# Nanobody variants against tyrosine-protein phosphatase yvh1

The target is tyrosine-protein phosphatase yvh1 isoform X1 from Copidosoma floridanum, possibly a single domain of it.

Target sequence: MHGYVYIHITQIKCKRCRSLLFTEEASPPLDSHGQLIKAGERSTKCNSDVPEECLFLAEENMPDWVQEVVDRENWIKGKLYCPLCHARIGSFDFVSTKKCNCGEYVPPPIRITYSKVDSPHR

Starting nanobody, numbered sequentially along the chain: QVQLVETGGGLVQAGGSLRLSCATSGFTISKYATGWYRQAPGKERELVASIFTSGKIKYADSVKGRFTISRDNAKNTISLEMNSLKPDDTAVYYCNIRIYGPYGGNNWGQGTQVTVSS

The two are predicted to dock like this:
Amino acid sequence: MHGYVYIHITQIKCKRCRSLLFTEEASPPLDSHGQLIKAGERSTKCNSDVPEECLFLAEENMPDWVQEVVDRENWIKGKLYCPLCHARIGSFDFVSTKKCNCGEYVPPPIRITYSKVDSPHR
Amino acid sequence: QVQLVETGGGLVQAGGSLRLSCATSGFTISKYATGWYRQAPGKERELVASIFTSGKIKYADSVKGRFTISRDNAKNTISLEMNSLKPDDTAVYYCNIRIYGPYGGNNWGQGTQVTVSS
Repeated sequence: MHGYVYIHITQIKCKRCRSLLFTEEASPPLDSHGQLIKAGERSTKCNSDVPEECLFLAEENMPDWVQEVVDRENWIKGKLYCPLCHARIGSFDFVSTKKCNCGEYVPPPIRITYSKVDSPHR
Repeated sequence: QVQLVETGGGLVQAGGSLRLSCATSGFTISKYATGWYRQAPGKERELVASIFTSGKIKYADSVKGRFTISRDNAKNTISLEMNSLKPDDTAVYYCNIRIYGPYGGNNWGQGTQVTVSS
């Protein structure tokens, strides 16, 4: 049986094709309140016991393949697909003012769906 | 508490110049990504230019080399200098700030009209 130890740099890969999507070092994952998510942890939705369905990325550190799609969509909103196999990965929205469930925070603009990727944040 | 007010729009002939200004209050603008969007009649709002917290700047391809975004953190203002204006630049221009957190204020200003005649 092979065990995995924690790695300082966590790689996030497409669940379908295993291509590298981004690293935690280059594109730090955030929760819906914009706080860093530690490796091996998964937050709940705000004001809830329900596990969070997405991790979030800030525009400052978005992966190049995300940047390319965001540029093409004029920084409004759109869907994100794996650059290699085209599986749906997530979405982005730069113009929404919708707050999270607690009513206090506008989440970061880039959303990556946990069920579409392999990550330690599950 | 968060307020964004755009000024500086108007009617200008093609080839002319305008300078838009966005007065901000209720937050520290250096803490957030800030920028300008525009919306022409019948079209979706689109990015014109952004300044990130790092100071890195992004321009839409259609305005590169003609427009310059800047911010003055001491005066809480964001500016857009527009040169070599074209009729296709005709739109309402909106100042924008992307705030994550408890402010809950307006992320957009009311907009200022820019009309470029041929």

All structures and binding outcomes here are computed predictions, and none comes from an assay.

## F52R

Q: How would binding shift if the binder took on F52R?

A: It would probably not shift, so the starting design remains the running best. In CDR2, Phe52 rests against the target's Glu59 and Trp75. Arginine instead hydrogen-bonds to the target's Gln67 and Glu59 backbone, apparently an even trade of packing for polar contacts.

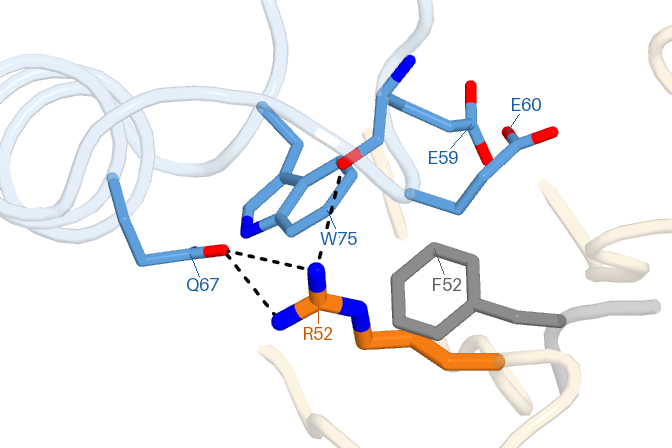
F52R near target Glu59, Gln67 and Trp75, with the old side chain gray, the new one orange and target residues blue. Throughout, dashed lines are the polar contacts of just the one model drawn; only those that persist from model to model count as bonds in the text.

## I99G/P102D/Y103G

Q: Does I99G/P102D/Y103G push affinity up or down?

A: Up, by prediction, and this variant becomes the running best. These CDR3 positions change little in their own contacts: Asp102 lies against target Tyr105 as proline did, and the glycines only graze the target. However, binder Tyr100 now reaches target Ala58, and binder Asn106 reaches Thr97. A more flexible loop may settle better, though the changes share the credit.

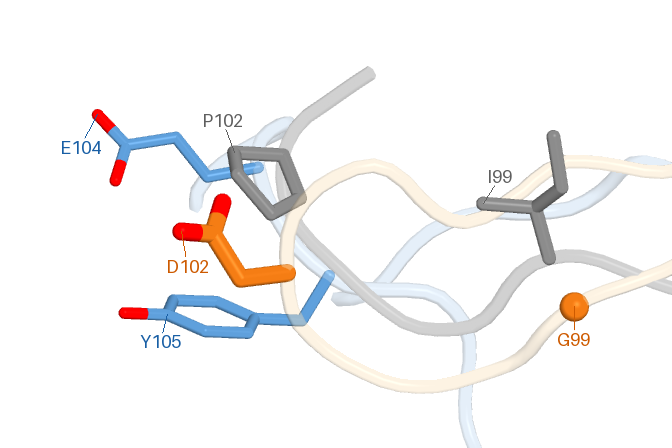
P102D and I99G, with target Glu104 and Tyr105.

## F52I/D102E/G103L

Q: If I introduce F52I/D102E/G103L, does binding go down?

A: Yes, it is predicted to drop. Ile52 keeps contact with target Trp75 but misses Glu59 and Glu60, while the new CDR3 side chains find no steady partner. The binder shifts, and its framework Tyr37 loses target Trp75 and Ile76.

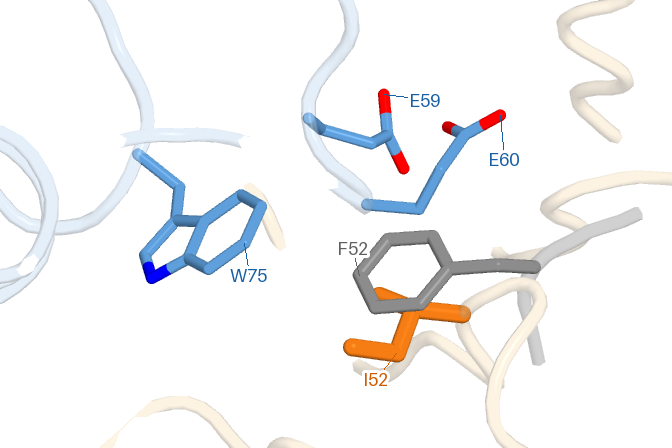
F52I, with target Glu59, Glu60 and Trp75.

## A33G/F52W/G99D

Q: What would A33G/F52W/G99D do to binding?

A: It would likely weaken it. The bulkier Trp52 touches target Glu60 and Trp75 but loses Glu59. Gly33 in CDR1 only brushes the target, and Asp99 has no lasting contact. Binder Tyr37 again lets go of target Trp75 and Ile76, which a new salt bridge from binder Glu44 to target Lys77 apparently cannot offset.

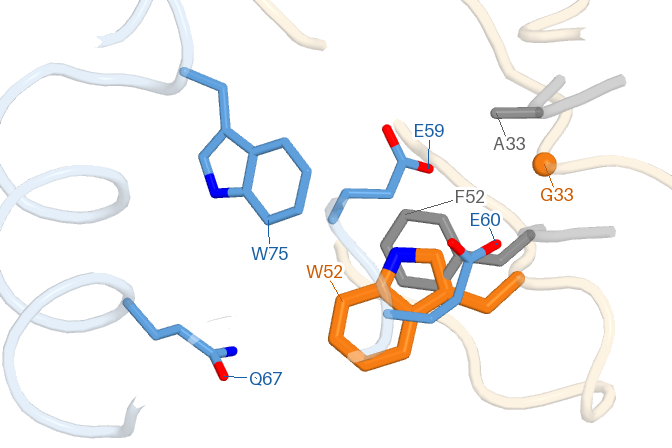
F52W and A33G, with target Glu59, Glu60 and Trp75.

## G99I

Q: Which way does G99I move affinity?

A: Down, in the model. Either residue only skims target Val106, while neighboring binder Tyr100 trades target Ala58 for Glu59 and Pro107. Restoring isoleucine alone suggests that glycine contributed to the earlier gain, perhaps by allowing a backbone shape that a branched residue resists.

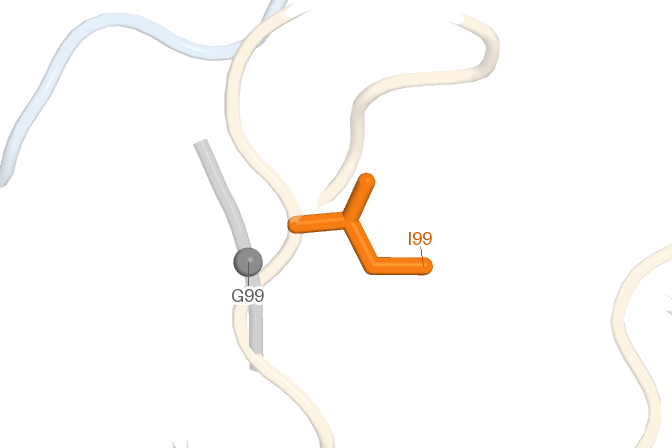
G99I, with no target residue near enough to draw.

## R98H/Y100Q/N106L

Q: Does binding fall with R98H/Y100Q/N106L?

A: Yes, the predicted fall is steep. In CDR3, His98 replaces a salt bridge to target Glu59 with a hydrogen bond, and Gln100 gives up the ring's contacts with target Leu30, Gly34, Ala58 and Pro108. Leucine's side chain cannot make Asn106's hydrogen bonds to the target backbone from Phe94 to Ser96. The binder moves, and the blame cannot be divided.

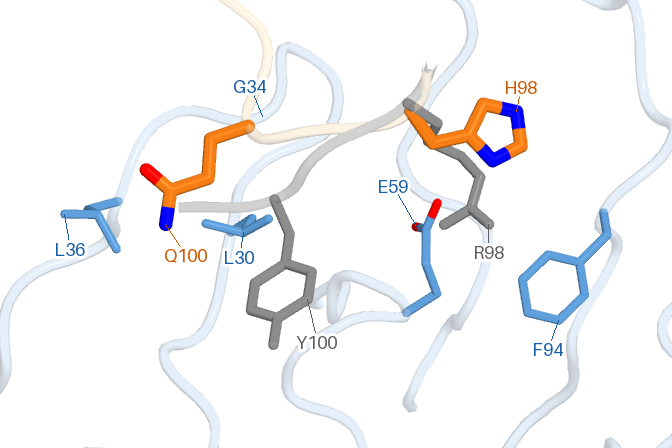
Y100Q and R98H, with the old binder laid onto the new pose, near target Leu30, Gly34, Glu59 and Phe94.

## F52Y/T53S/K58L

Q: How would binding respond to F52Y/T53S/K58L?

A: It would likely weaken. Tyr52 preserves phenylalanine's contacts, but Ser53 keeps only part of threonine's hydrogen bonding to target Glu60. Uncharged Leu58 still touches target Trp75 but forfeits the salt bridge to Asp71, on a target helix. These polar losses in CDR2 may explain the decline.

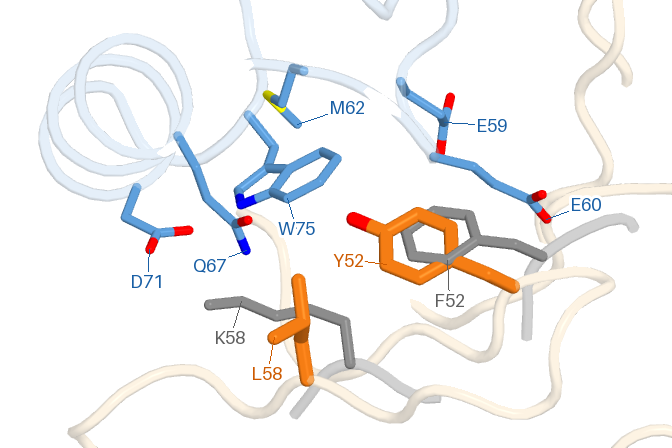
F52Y and K58L, with target Glu59, Glu60, Asp71 and Trp75.

## R98Y/Y100D

Q: Would you expect R98Y/Y100D to raise or lower affinity?

A: Lower it, and by a large predicted margin. Tyr98 leans on target Phe94 but has no positive charge for Glu59. Small, charged Asp100 abandons the largely nonpolar patch that tyrosine covered. The binder is displaced, and its Asn106 loses target Phe94, Val95 and Thr97.

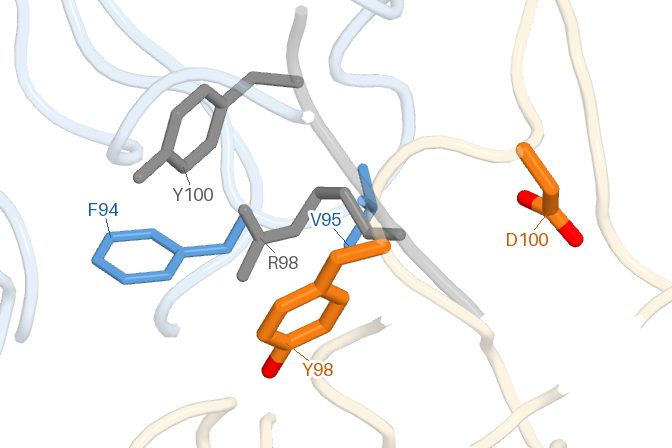
R98Y and Y100D, with the old binder laid onto the new pose, near target Phe94 and Val95.

## N106K

Q: So if I introduce N106K, does binding go down?

A: Yes, it drops in the prediction. The short amide of binder Asn106 hydrogen-bonds to the backbone of target Phe94, Val95 and Ser96. Lysine makes no steady contact, probably because its length and charge suit that stretch of loop poorly.

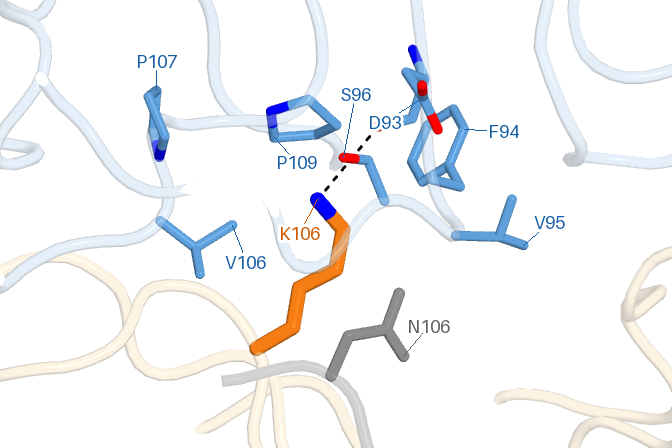
N106K, with target Phe94, Val95 and Ser96.

## N106Y

Q: How would binding shift with N106Y?

A: It would likely weaken. Tyrosine lies against target Val106 but gives up asparagine's backbone hydrogen bonds. Together with the lysine variant, this suggests that a compact polar group matters more than bulk here, at least in this pose.

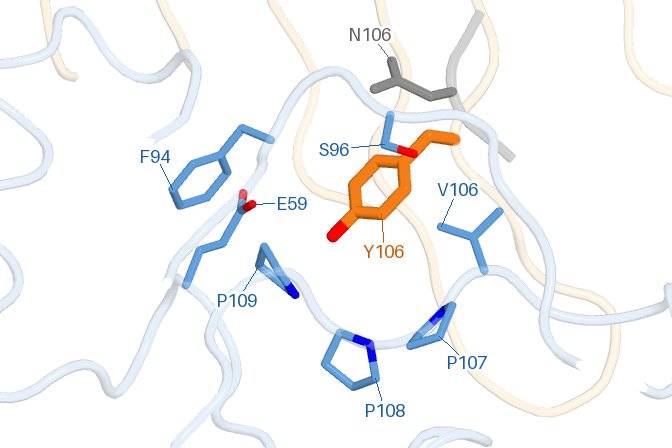
N106Y, with target Phe94, Ser96 and Val106.

## D102N/G103F/G105Y

Q: Does D102N/G103F/G105Y send affinity up or down?

A: Down, as computed. The binder's new Tyr105 hydrogen-bonds to target Glu59 and covers Pro107 to Pro109, while Asn102 and Phe103 only graze the target. But the binder shifts, and framework Glu46 and Leu47 lose target Asn74. Local gains in CDR3 seem to come at the framework's expense.

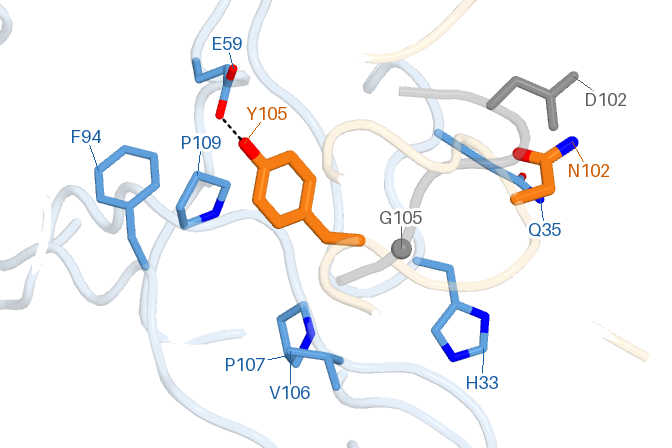
G105Y and D102N, with the old binder laid onto the new pose, near target Glu59, Val106, Pro107 and Pro109.

## G101I

Q: Would G101I reduce binding?

A: Yes, a reduction is predicted. Binder Gly101 forms a backbone hydrogen bond with target Val106, whereas isoleucine only brushes target Tyr105. The pose changes, and binder Tyr100 loses target Ala58 and Pro108. Glycine probably permits a close approach that a branched side chain obstructs.

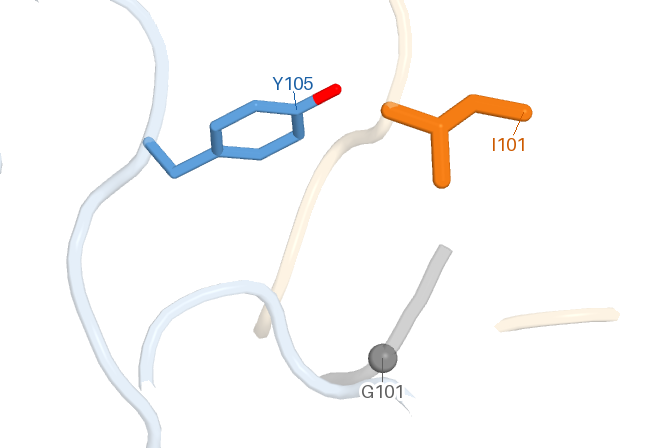
G101I, with the old binder laid onto the new pose, near target Tyr105.

## F52M/G105L

Q: What happens to binding if the binder takes on F52M/G105L?

A: It would probably strengthen, and this variant becomes the running best. Flexible Met52 retains target Trp75 but not Glu59 or Glu60, and Leu105 only skims target Val106, as glycine did. The contacts do not explain the gain, and neither change is tested alone.

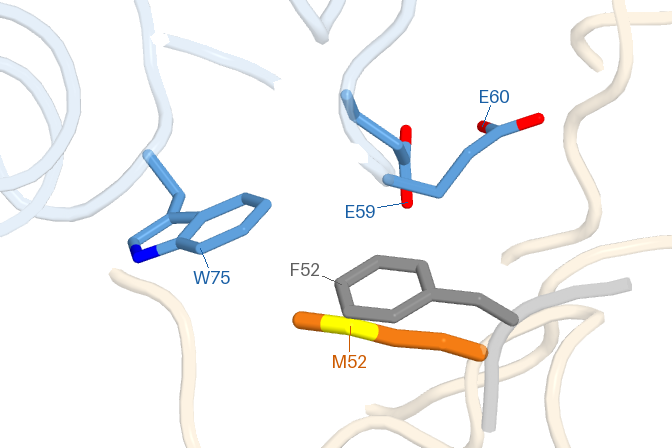
F52M, with target Glu59, Glu60 and Trp75.

## T53D/R98I

Q: In which direction does T53D/R98I push affinity?

A: Sharply down, by prediction, and the model finds no reliable placement for the binder. Isoleucine cannot form Arg98's salt bridge to target Glu59, and Asp53 would put a negative charge near target Glu60. Both plausibly suit this acidic loop poorly, though the new contacts are unknown.

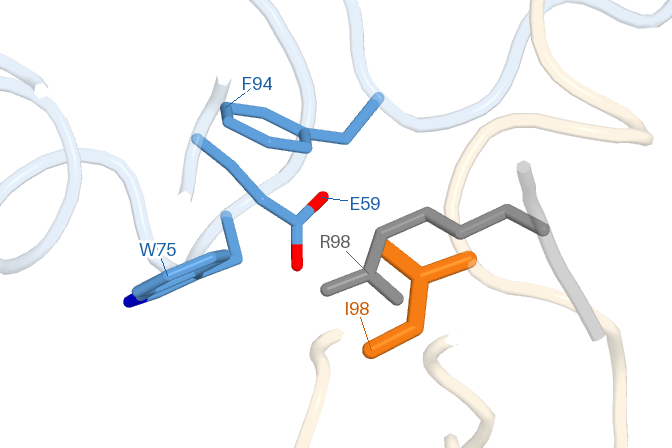
R98I, with the variant laid onto the earlier pose, near target Glu59, Trp75 and Phe94.

## Y100K/G101N

Q: If I make Y100K/G101N, does binding decline?

A: Yes, the computed decline is large. Lys100 leaves target Pro107 and Pro108 for Glu60, and Asn101 exchanges the backbone bond with target Val106 for contact with Leu30. As the binder shifts, its Tyr37 loses target Trp75 and Ile76, so the disruption extends well beyond CDR3.

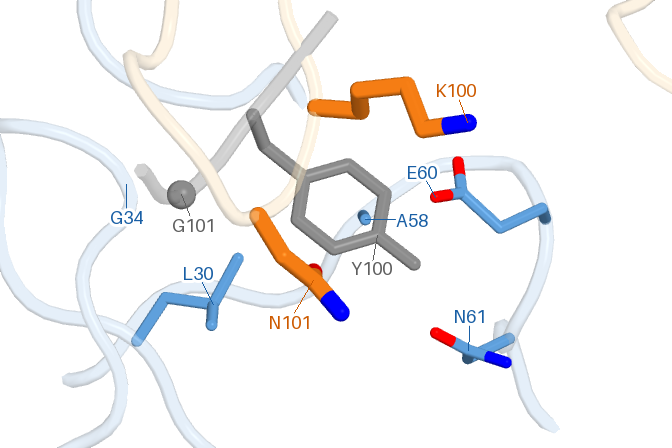
Y100K and G101N, with the old binder laid onto the new pose, near target Leu30 and Glu60.

## K58Y/Y100V/D102M

Q: How would K58Y/Y100V/D102M affect binding?

A: It would likely weaken it. Tyr58 trades the salt bridge with target Asp71 for contact with Trp75. The smaller Val100 reaches target Pro108 but not Pro107, while Met102 keeps aspartate's contact with target Tyr105. The lost charge, the lost ring or both may be responsible.

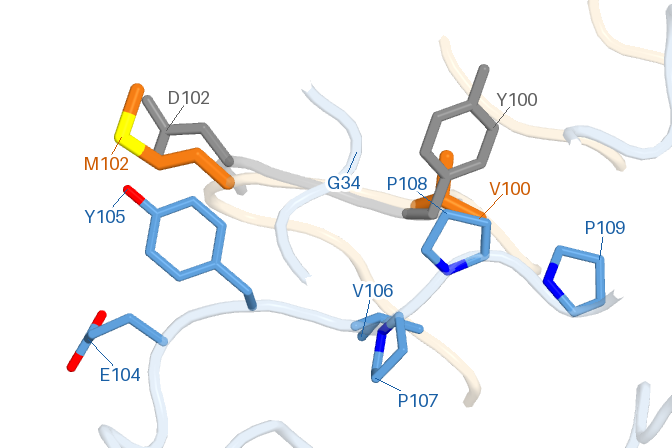
Y100V and D102M, with target Tyr105, Pro107 and Pro108.

## Y100F

Q: Does Y100F move affinity up or down?

A: Up, in the prediction, making this the running best. Only a hydroxyl is removed, yet the binder repositions, and the ring leaves target Pro107 and Pro108 to graze Ser96 and Thr97. Binder Lys58 and Arg98 lose their salt bridges, and Asn106 its bond to target Phe94.

In exchange, binder Tyr32 meets target Lys99 and Val106, Glu44 hydrogen-bonds to target Asn74, and the CDR3 backbone pairs with target Ser96 and Thr97. The benefit seems to come from this new arrangement more than from the ring's own contacts.

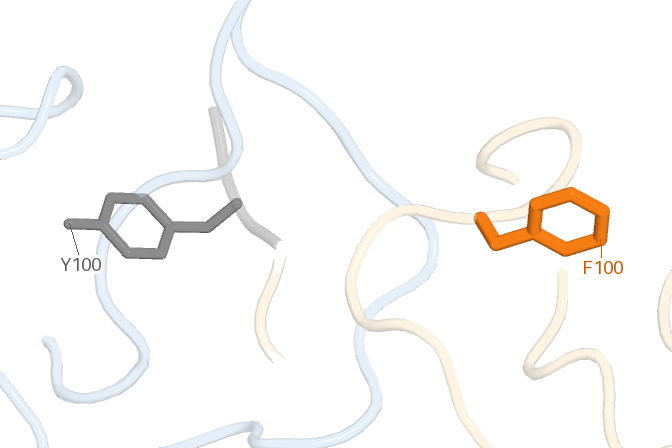
Y100F, with the old binder laid onto the new pose and no target residue near enough to draw.

## Y32I/G99I/G103N

Q: Does binding go down with Y32I/G99I/G103N?

A: Yes, it is predicted to drop steeply. Ile32 in CDR1 loses tyrosine's contacts with target Lys99 and Val106. Replacing the glycines breaks their backbone bonds to target Ser96, Thr97 and Lys99. The binder shifts and regains the earlier salt bridges, which apparently cannot compensate.

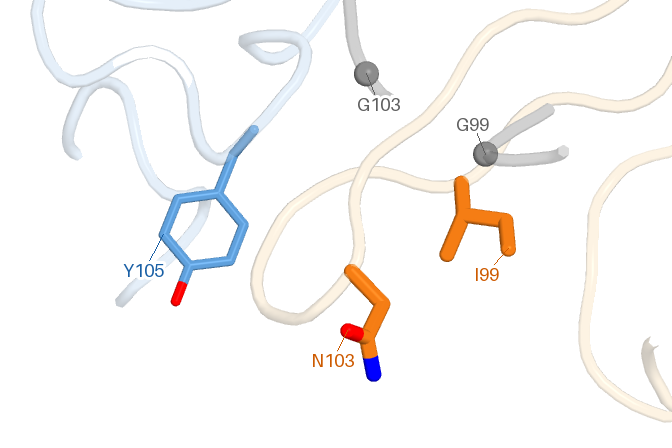
G99I and G103N, with the old binder laid onto the new pose, near target Tyr105.

## T28D

Q: How would binding shift if the binder took on T28D?

A: It would probably not shift, and the running best stays as it is. Neither threonine nor aspartate at this CDR1 position makes steady contact with the target, so the added charge likely faces solvent.

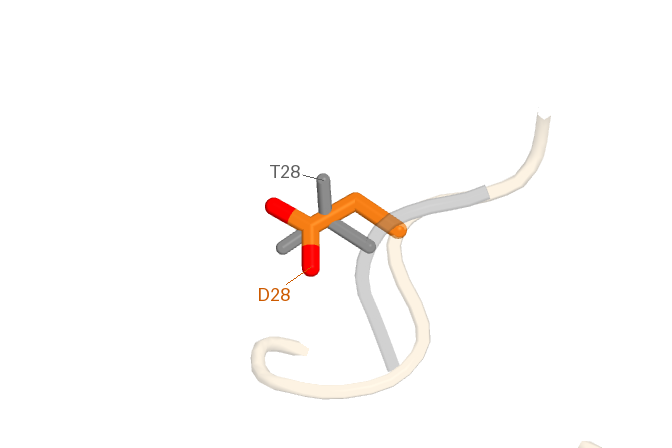
T28D, with no target residue near enough to draw.

## The overall best design

The best design carries F52M/I99G/Y100F/P102D/Y103G/G105L. It is predicted to bind far better than the starting nanobody, with a confidently modelled interface.

Its sequence: QVQLVETGGGLVQAGGSLRLSCATSGFTISKYATGWYRQAPGKERELVASIMTSGKIKYADSVKGRFTISRDNAKNTISLEMNSLKPDDTAVYYCNIRGFGDGGLNNWGQGTQVTVSS

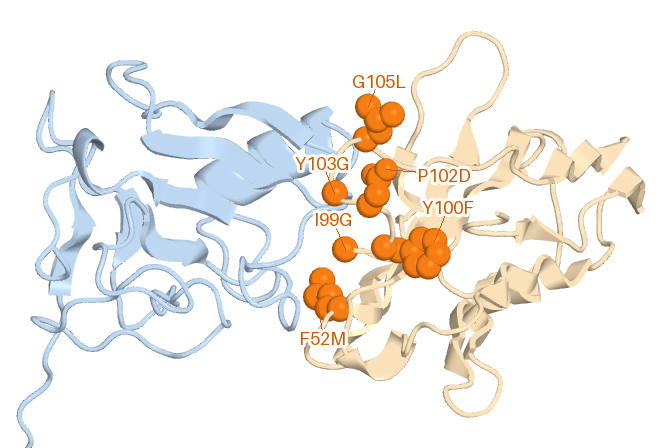
The whole final complex, with the target pale blue, the binder pale orange and side chains that differ from the start as orange spheres.

## What this target wants from a binder

The predictions favor a binder that grips the target's loops with both framework and CDRs. Framework Tyr37 and residues 44 to 47 hold target Asn74 to Ile76, while Tyr37 and Trp108 cover target Val95. In CDR2, flexible Met52 lies against target Glu59, Glu60 and Trp75 in the final pose, and Ser54 hydrogen-bonds to Glu60. In CDR1, aromatic Tyr32 meets target Lys99 and Val106, and Lys31 pairs with target Glu104.

In CDR3, the predictions favor glycine at 99, 101 and 103, phenylalanine at 100 and asparagine at 106, although 101 and 106 are tested only in earlier poses. Long, polar Arg98 ends up bonding to the backbone of target Asp93 and Pro107. Every variant replacing it fares far worse, though always with other changes present.

The models argue against bulky replacements for those glycines, charged or small residues at 100, and changes that pull the framework off target Asn74 to Ile76. Salt bridges appear expendable when a new pose offers close backbone pairing with the target loop around Ser96 and Thr97.